The target is a YpoC-like domain-containing protein from Bacillaceae, and the starting design is a nanobody (VHH) that lies against a largely helical patch of it. All structures here are models, so every effect on binding is a prediction, not a measurement.

Target sequence: MSRFHTDLFQAWKKKSPEIGLLFREKKYQQAVSPMQSNLKQFKQALALLNGTDESVLDVNTLKHKPINVVERMLYIEENLSQYHAFIQLQALYEELEKLYAKVAILEAYQE

Starting nanobody, numbered sequentially along the chain: QVQLQESGGGLVQPGGSLRLSCAASGTGFSGGLAGWYRQAPGKERELVASIDIDDRTYYAESVEGRFTISRDNVKNTLYLQMNSLKPEDTAMYYCRDYASRSWGQGTQVTVSS

Co-folded model of the target and the binder:
Amino acid sequence: MSRFHTDLFQAWKKKSPEIGLLFREKKYQQAVSPMQSNLKQFKQALALLNGTDESVLDVNTLKHKPINVVERMLYIEENLSQYHAFIQLQALYEELEKLYAKVAILEAYQE
Amino acid sequence: QVQLQESGGGLVQPGGSLRLSCAASGTGFSGGLAGWYRQAPGKERELVASIDIDDRTYYAESVEGRFTISRDNVKNTLYLQMNSLKPEDTAMYYCRDYASRSWGQGTQVTVSS
């Protein structure tokens, strides 16, 4: 199966409303674990798009990545219990999914 | 190497105001993501405010409406205007440059009558 047919975005779309509810109800510490898990999943999806593995991921060498992704991931990692980190994580997932679609098209027209 | 230096802390009465400054050397800030953290004795360091590359600002709930983060990219300086200060705002305040992963040395803010 093509690397562009990953379940990671559907997993995110199922989980993100649950995280949003935790923040709306001010259950900030309960959000830490799912925020951490979904940031790790984002890194896995970023690595997969670029044909590499999350365990050896060097973001500076990646061909396809959201703008300023390194500092944005660090912000989220440092602030897992903050609503604004959740908003940033949502933005990163949306941008990465669009990159998946773009790269899939580009590679379909290459050898 | 980026070096960050905070200033503007001090002793102030409840209800008072202080303005913190953080001067960056080298390529620090450069319009990137930056923030202010604080650490009270016996507590973990917590995010107080941040400003992103589009100059959108974010604040911890405990300081919303009282604190304002801003920066001057010409002077390469990050600011935190702190109004209506409360005893619970007493902490060491640190600035953070996310791109370089740098922290400042901190400036003490003490709110006491």

The nanobody's L33 (CDR1) and Y98 (CDR3) rest against target E71 and Y75, and L33 also hydrogen-bonds to E71 through its backbone. In CDR3, R96 forms a salt bridge with target E78, while Y98 and R101 cover target L74. In CDR2, S50 hydrogen-bonds to target Y75, and Y58 leans on target H84. The framework contributes too: Y37 hydrogen-bonds to target E78 and N79, L47 meets target Y75 and N79, and E61 reaches target K26 and Y28.

## Variant 1

With I53V, predicted affinity falls. The CDR2 isoleucine only grazes target N68, yet with valine the nanobody has no reliable placement. So faint a contact does not explain the loss, and the starting design remains the running best.

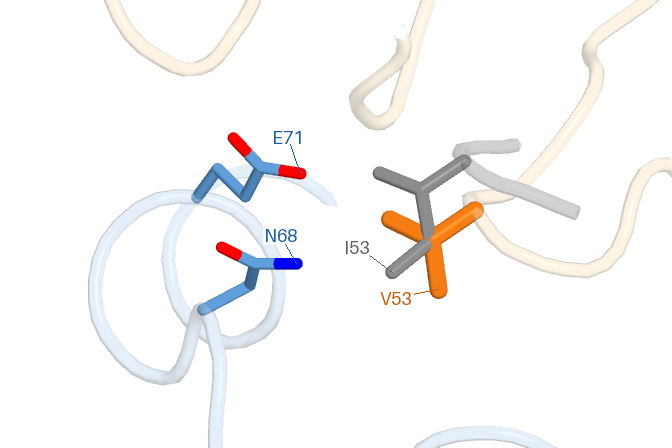
I53V beside target N68 and E71, with the old side chain gray, the new one orange and target residues blue. In every panel, a dashed line is a polar contact in that particular model; the text follows the consensus of the predictions, so the two can differ.

## Variant 2

L33V+I53N+A99R is predicted to destabilize the complex. It shortens the leucine lying against target E71 and Y75, makes position 53 polar, and puts a long cation in CDR3 where alanine brushed target E71. No convincing complex emerges, and the three effects cannot be separated.

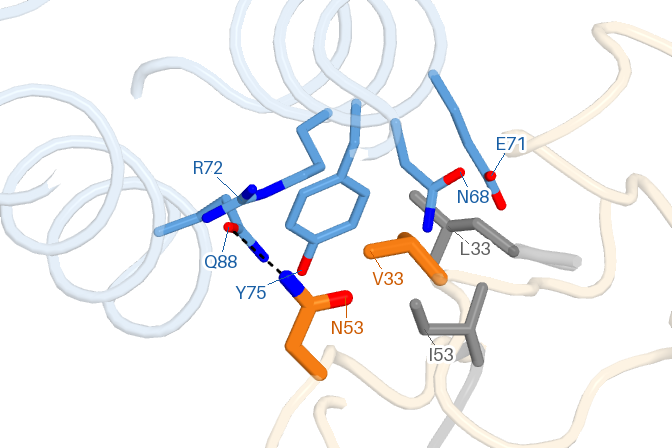
L33V and I53N near target N68, E71, R72 and Y75.

## Variant 3

L33G+Y58R+Y59R leaves predicted affinity about level. The nanobody docks differently, though. Where L33 met target E71 and Y75, G33 makes a backbone-to-backbone hydrogen bond with target G51. R58 bonds to the backbone of target V56, replacing the tyrosine's contact with target H84, and R59 holds nothing consistently. This arrangement is not carried forward.

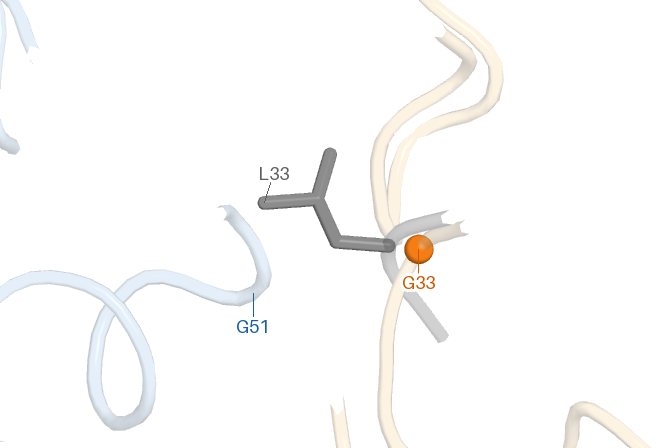
L33G and target G51, with the old binder superimposed on the new pose.

## Variant 4

L33Y+S50L+R96F is predicted to be damaging, and the model cannot settle on a binding mode. Leucine cannot make S50's side-chain hydrogen bond to target Y75, and phenylalanine cannot pair with the charge on target E78. Those losses, or crowding from the larger Y33, could be responsible.

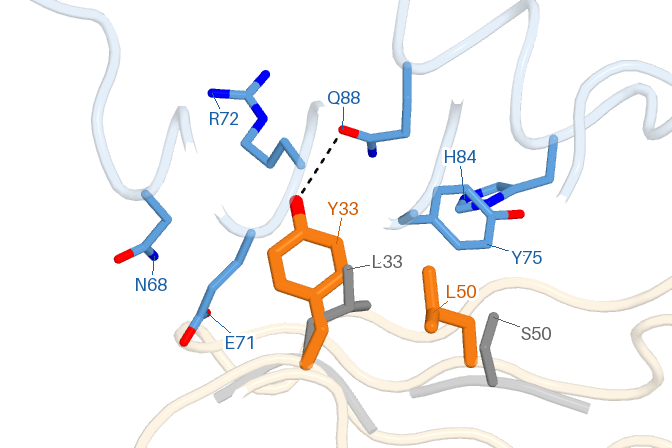
L33Y and S50L among target E71, R72, Y75 and H84.

## Variant 5

Predicted affinity drops with L33G+Y58W+R101G. The glycines remove side chains that covered target E71, Y75 and L74, while tryptophan enlarges the ring beside target H84. No dependable pose results, perhaps because too much contact surface is stripped away.

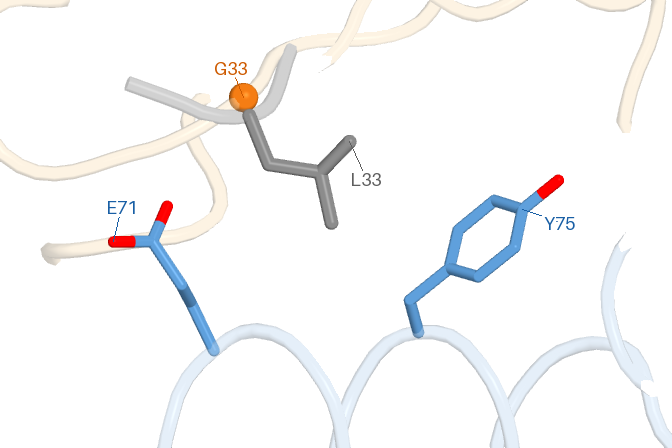
L33G by target E71 and Y75, with the variant overlaid on the earlier pose.

## Variant 6

L33V+D52I+I53N is predicted to stabilize the complex greatly and becomes the running best. In CDR2, D52 had no lasting contact, whereas I52 nestles against target Y75 and Q88, and N53 turns a glancing approach to target N68 into a hydrogen bond. V33 keeps the leucine's contacts and adds target R72. The gain comes despite Y37 and L47 releasing target N79 and E61 losing its salt bridge to target K26.

Variant 2 shared L33V and I53N, which points toward I52, whose branched hydrocarbon suits a tyrosine ring. That variant also carried A99R, however, so the comparison is not clean.

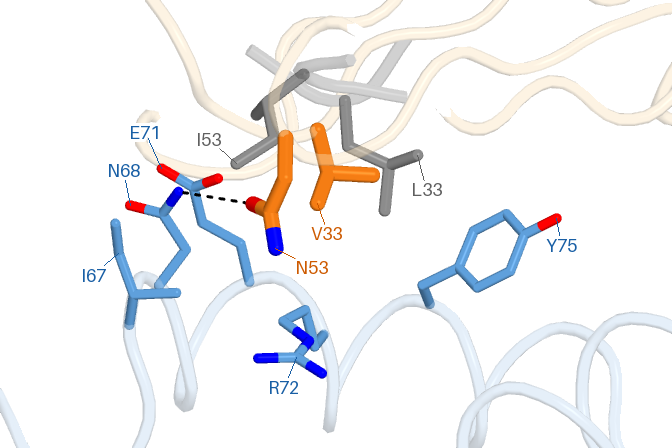
L33V and I53N with target N68, E71, R72 and Y75.

## Variant 7

G32D+S50T+Y98R sends predicted affinity sharply down, leaving no credible docking. Y98 had spread its ring across target E71, L74 and Y75, a surface arginine probably covers less well. D32 also brings a negative charge near target E71, and T50 adds a methyl group at the hydrogen bond to target Y75. Any of these may contribute.

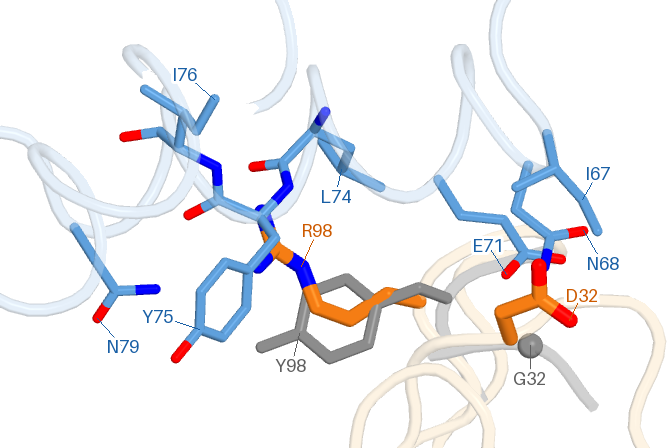
Y98R and G32D near target N68, E71, L74 and Y75, with the variant overlaid on the earlier pose.

## Variant 8

I52L+R96V+Y98L is predicted to be severely damaging. The replacements are all hydrophobic, but they reshape the side chain against target Y75 and Q88, remove the charge paired with target E78, and take away the ring over target L74. The nanobody finds no well-defined position, suggesting that hydrophobicity alone is not enough here.

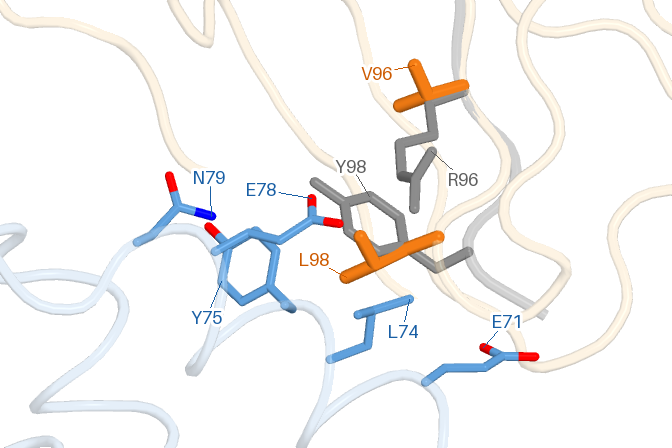
Y98L and R96V facing target E71, L74, Y75 and E78, with the variant overlaid on the earlier pose.

## Variant 9

R56E raises predicted affinity and is carried forward. The CDR2 arginine only skimmed target I87, Q88 and A91, while the shorter glutamate hydrogen-bonds to Q88, whose amide is a natural donor for a carboxylate. Nanobody Y37 regains its bond to target N79, and V33 loses its backbone bond to target E71. The benefit belongs to this one substitution, though it may partly reflect that wider adjustment.

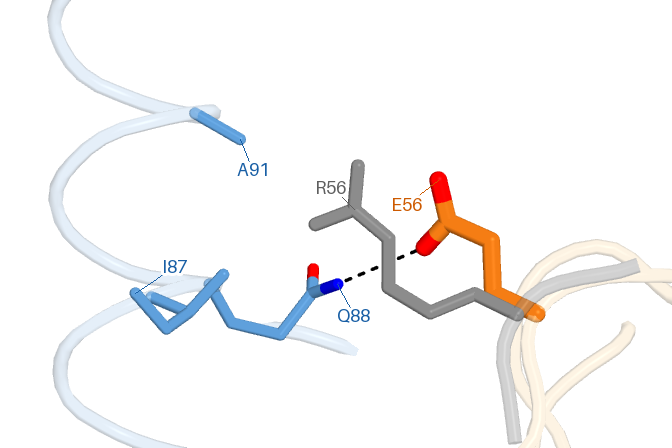
R56E next to target I87, Q88 and A91.

## Variant 10

N53R+Y58T+R101F is predicted to destabilize the complex strongly. It replaces the amide bonded to target N68, the ring against target H84 and the arginine lying along target L74. With no trustworthy pose to inspect, the cost cannot be assigned to any one of them.

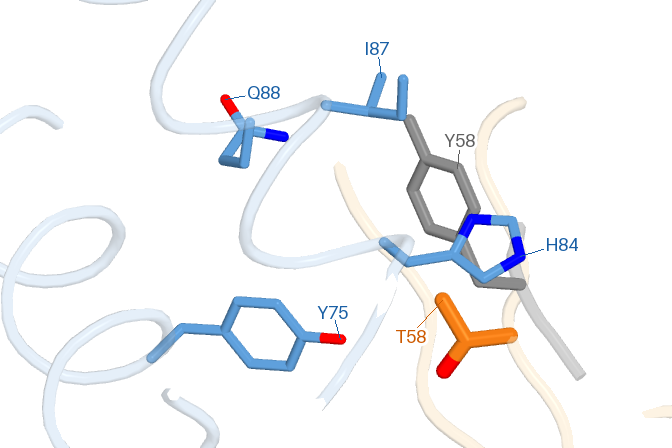
Y58T with target Y75, H84, I87 and Q88.

## Variant 11

G32S+D54G+A99R is predicted to be tolerated, with no clear gain. R99 keeps alanine's contact with target E71, adds a salt bridge to it and hydrogen-bonds to target N68. S32 still only brushes N68, and position 54 stays unengaged. Meanwhile G31 loses its backbone bond to target N68, and V33 trades target Y75 for N68. Gains and losses may cancel, and the running best is unchanged.

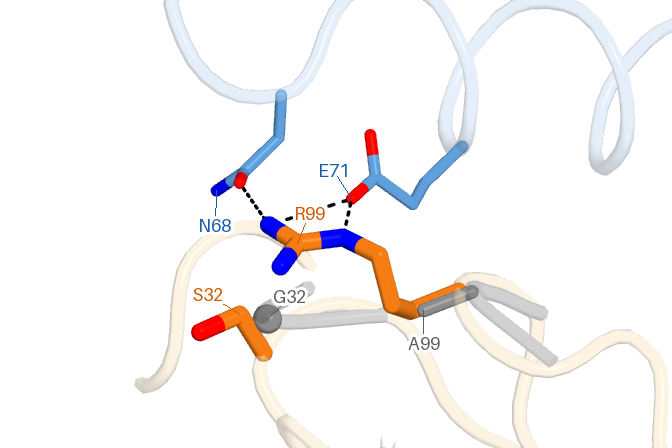
A99R and G32S beside target N68 and E71.

## Variant 12

F29S+G31F+G32S is predicted to be advantageous and becomes the running best. The contacts do not explain why. Position 29 has no stable partner before or after, F31 gives up glycine's backbone bond to target N68, and S32 only skims target N68 and E71. Replacing two glycines might stiffen CDR1, but that is conjecture.

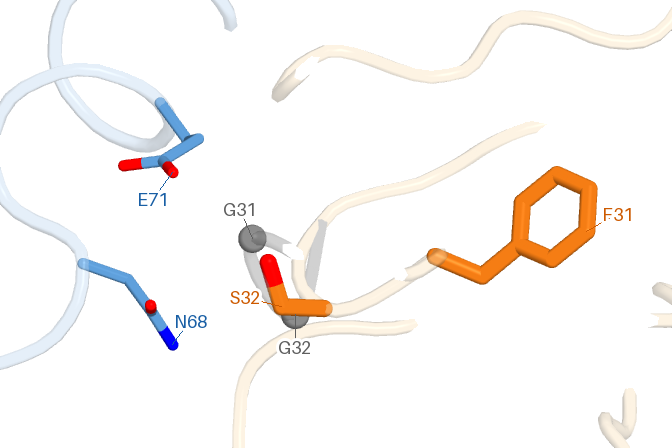
G31F and G32S near target N68 and E71, with the old binder superimposed on the new pose.

## Variant 13

With V33F+N53T+A99S, predicted affinity falls steeply. F33 keeps target E71 and Y75 and reaches R72, but nanobody I52 loses its hold on target R72, Y75 and Q88, possibly displaced by the bigger ring. T53 no longer hydrogen-bonds to target N68, and S99 retains only a faint contact with target E71. A bond gained between Y37 and target E78 does not compensate.

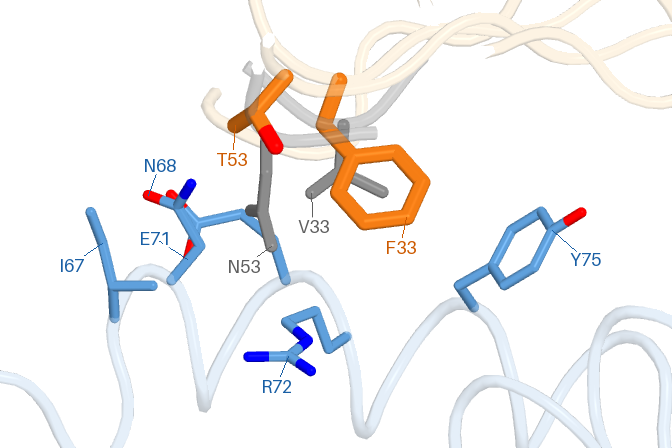
V33F and N53T among target N68, E71, R72 and Y75.

## Variant 14

N53D+Y58W+R96M is predicted to be highly damaging. D53 keeps the bond to target N68 and adds a salt bridge with target R72, and Y98 gains contact with target E78. However, neutral M96 forfeits the salt bridge to E78, and W58 stays against target H84 without tyrosine's hydrogen bond to target Q88. These polar losses are the likelier causes.

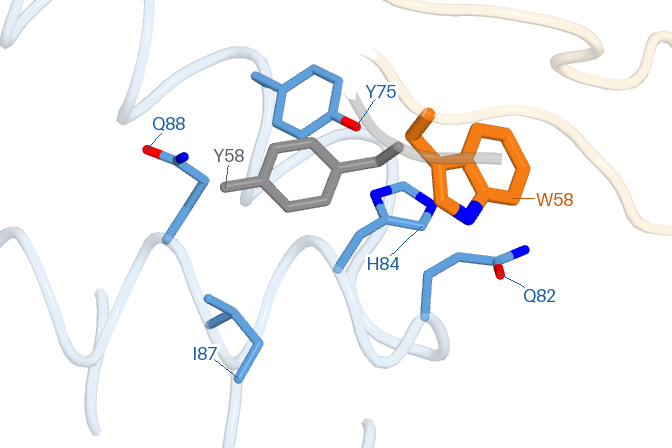
Y58W near target Y75, H84, I87 and Q88.

## Variant 15

I52D, which restores the starting residue, lowers predicted affinity sharply. Isoleucine fits against target R72, Y75 and Q88, whereas aspartate scarcely reaches Q88 and forms no salt bridge with R72. Nanobody N53 and Y58 lose their hydrogen bonds to target N68 and Q88, although N53 stays against N68 and S32 gains a bond to target E71. This single substitution shows how much depends on I52, probably as a nonpolar filler that also positions its CDR2 neighbors.

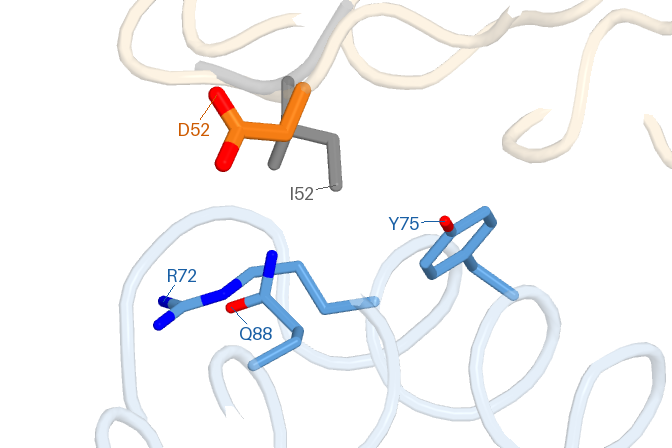
I52D with target R72, Y75 and Q88.

## Variant 16

S32G+I52V+Y58L is predicted to destabilize the complex markedly. V52 still meets target R72 and Q88 but falls short of Y75. L58 stays against target H84 yet has no hydroxyl to offer Q88, and G32 loses serine's light contact with target E71. The CDR2 losses are plausible causes, though neither is isolated.

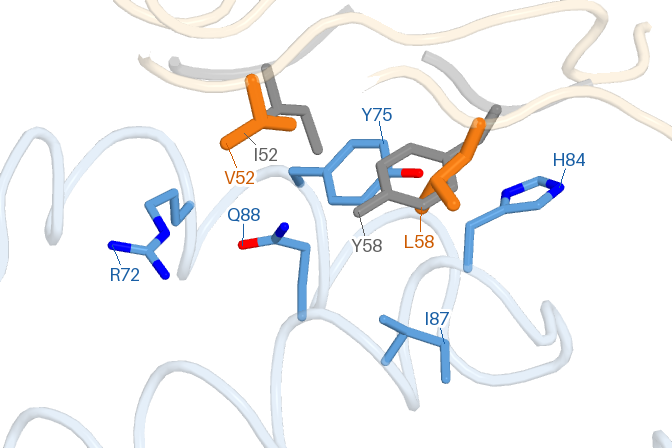
I52V and Y58L near target R72, Y75, H84 and Q88.

## What the predictions favor

The best design overall is variant 12, which carries F29S+G31F+G32S+L33V+D52I+I53N+R56E. Its predicted affinity is far above that of the start, and its interface is modeled with confidence.

Final sequence: QVQLQESGGGLVQPGGSLRLSCAASGTGSSFSVAGWYRQAPGKERELVASIINDDETYYAESVEGRFTISRDNVKNTLYLQMNSLKPEDTAMYYCRDYASRSWGQGTQVTVSS

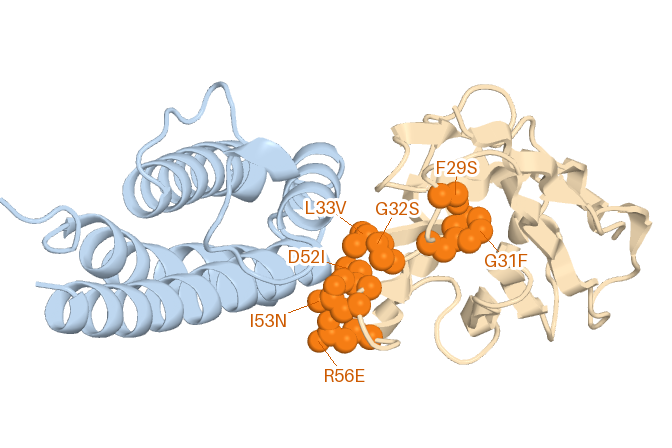
The final complex, with the target pale blue, the binder pale orange and side chains that differ from the start as orange spheres.

The predictions favor a binder that surrounds target Y75 with close-fitting side chains, here V33, L47, S50, I52 and Y98. The clearest requirement is at position 52, where isoleucine spans target R72, Y75 and Q88. Aspartate there is very costly, and valine and leucine appear only in combinations that fare poorly. Position 33 seems to suit a modest aliphatic residue, and position 50 a small hydroxyl. In CDR3, aromatic Y98 covers target E71, L74 and Y75, flanked by A99 at E71 and R101 at L74.

Around this core, the models favor matched polar groups on the binder: arginine at 96 for target E78, asparagine at 53 for target N68, and tyrosines at 37 for target N79 and at 58 for target H84 and Q88. Glutamate is preferred to arginine at 56, although its bond to Q88 is not among the final model's main contacts.

The changes to avoid are putting aspartate at 52 and, on the weaker evidence of combined substitutions, removing the charge at 96, replacing the tyrosines at 58 and 98, or placing an aromatic ring at 33. New salt bridges from positions 53 and 99 bring no predicted net gain in variants that give up existing contacts.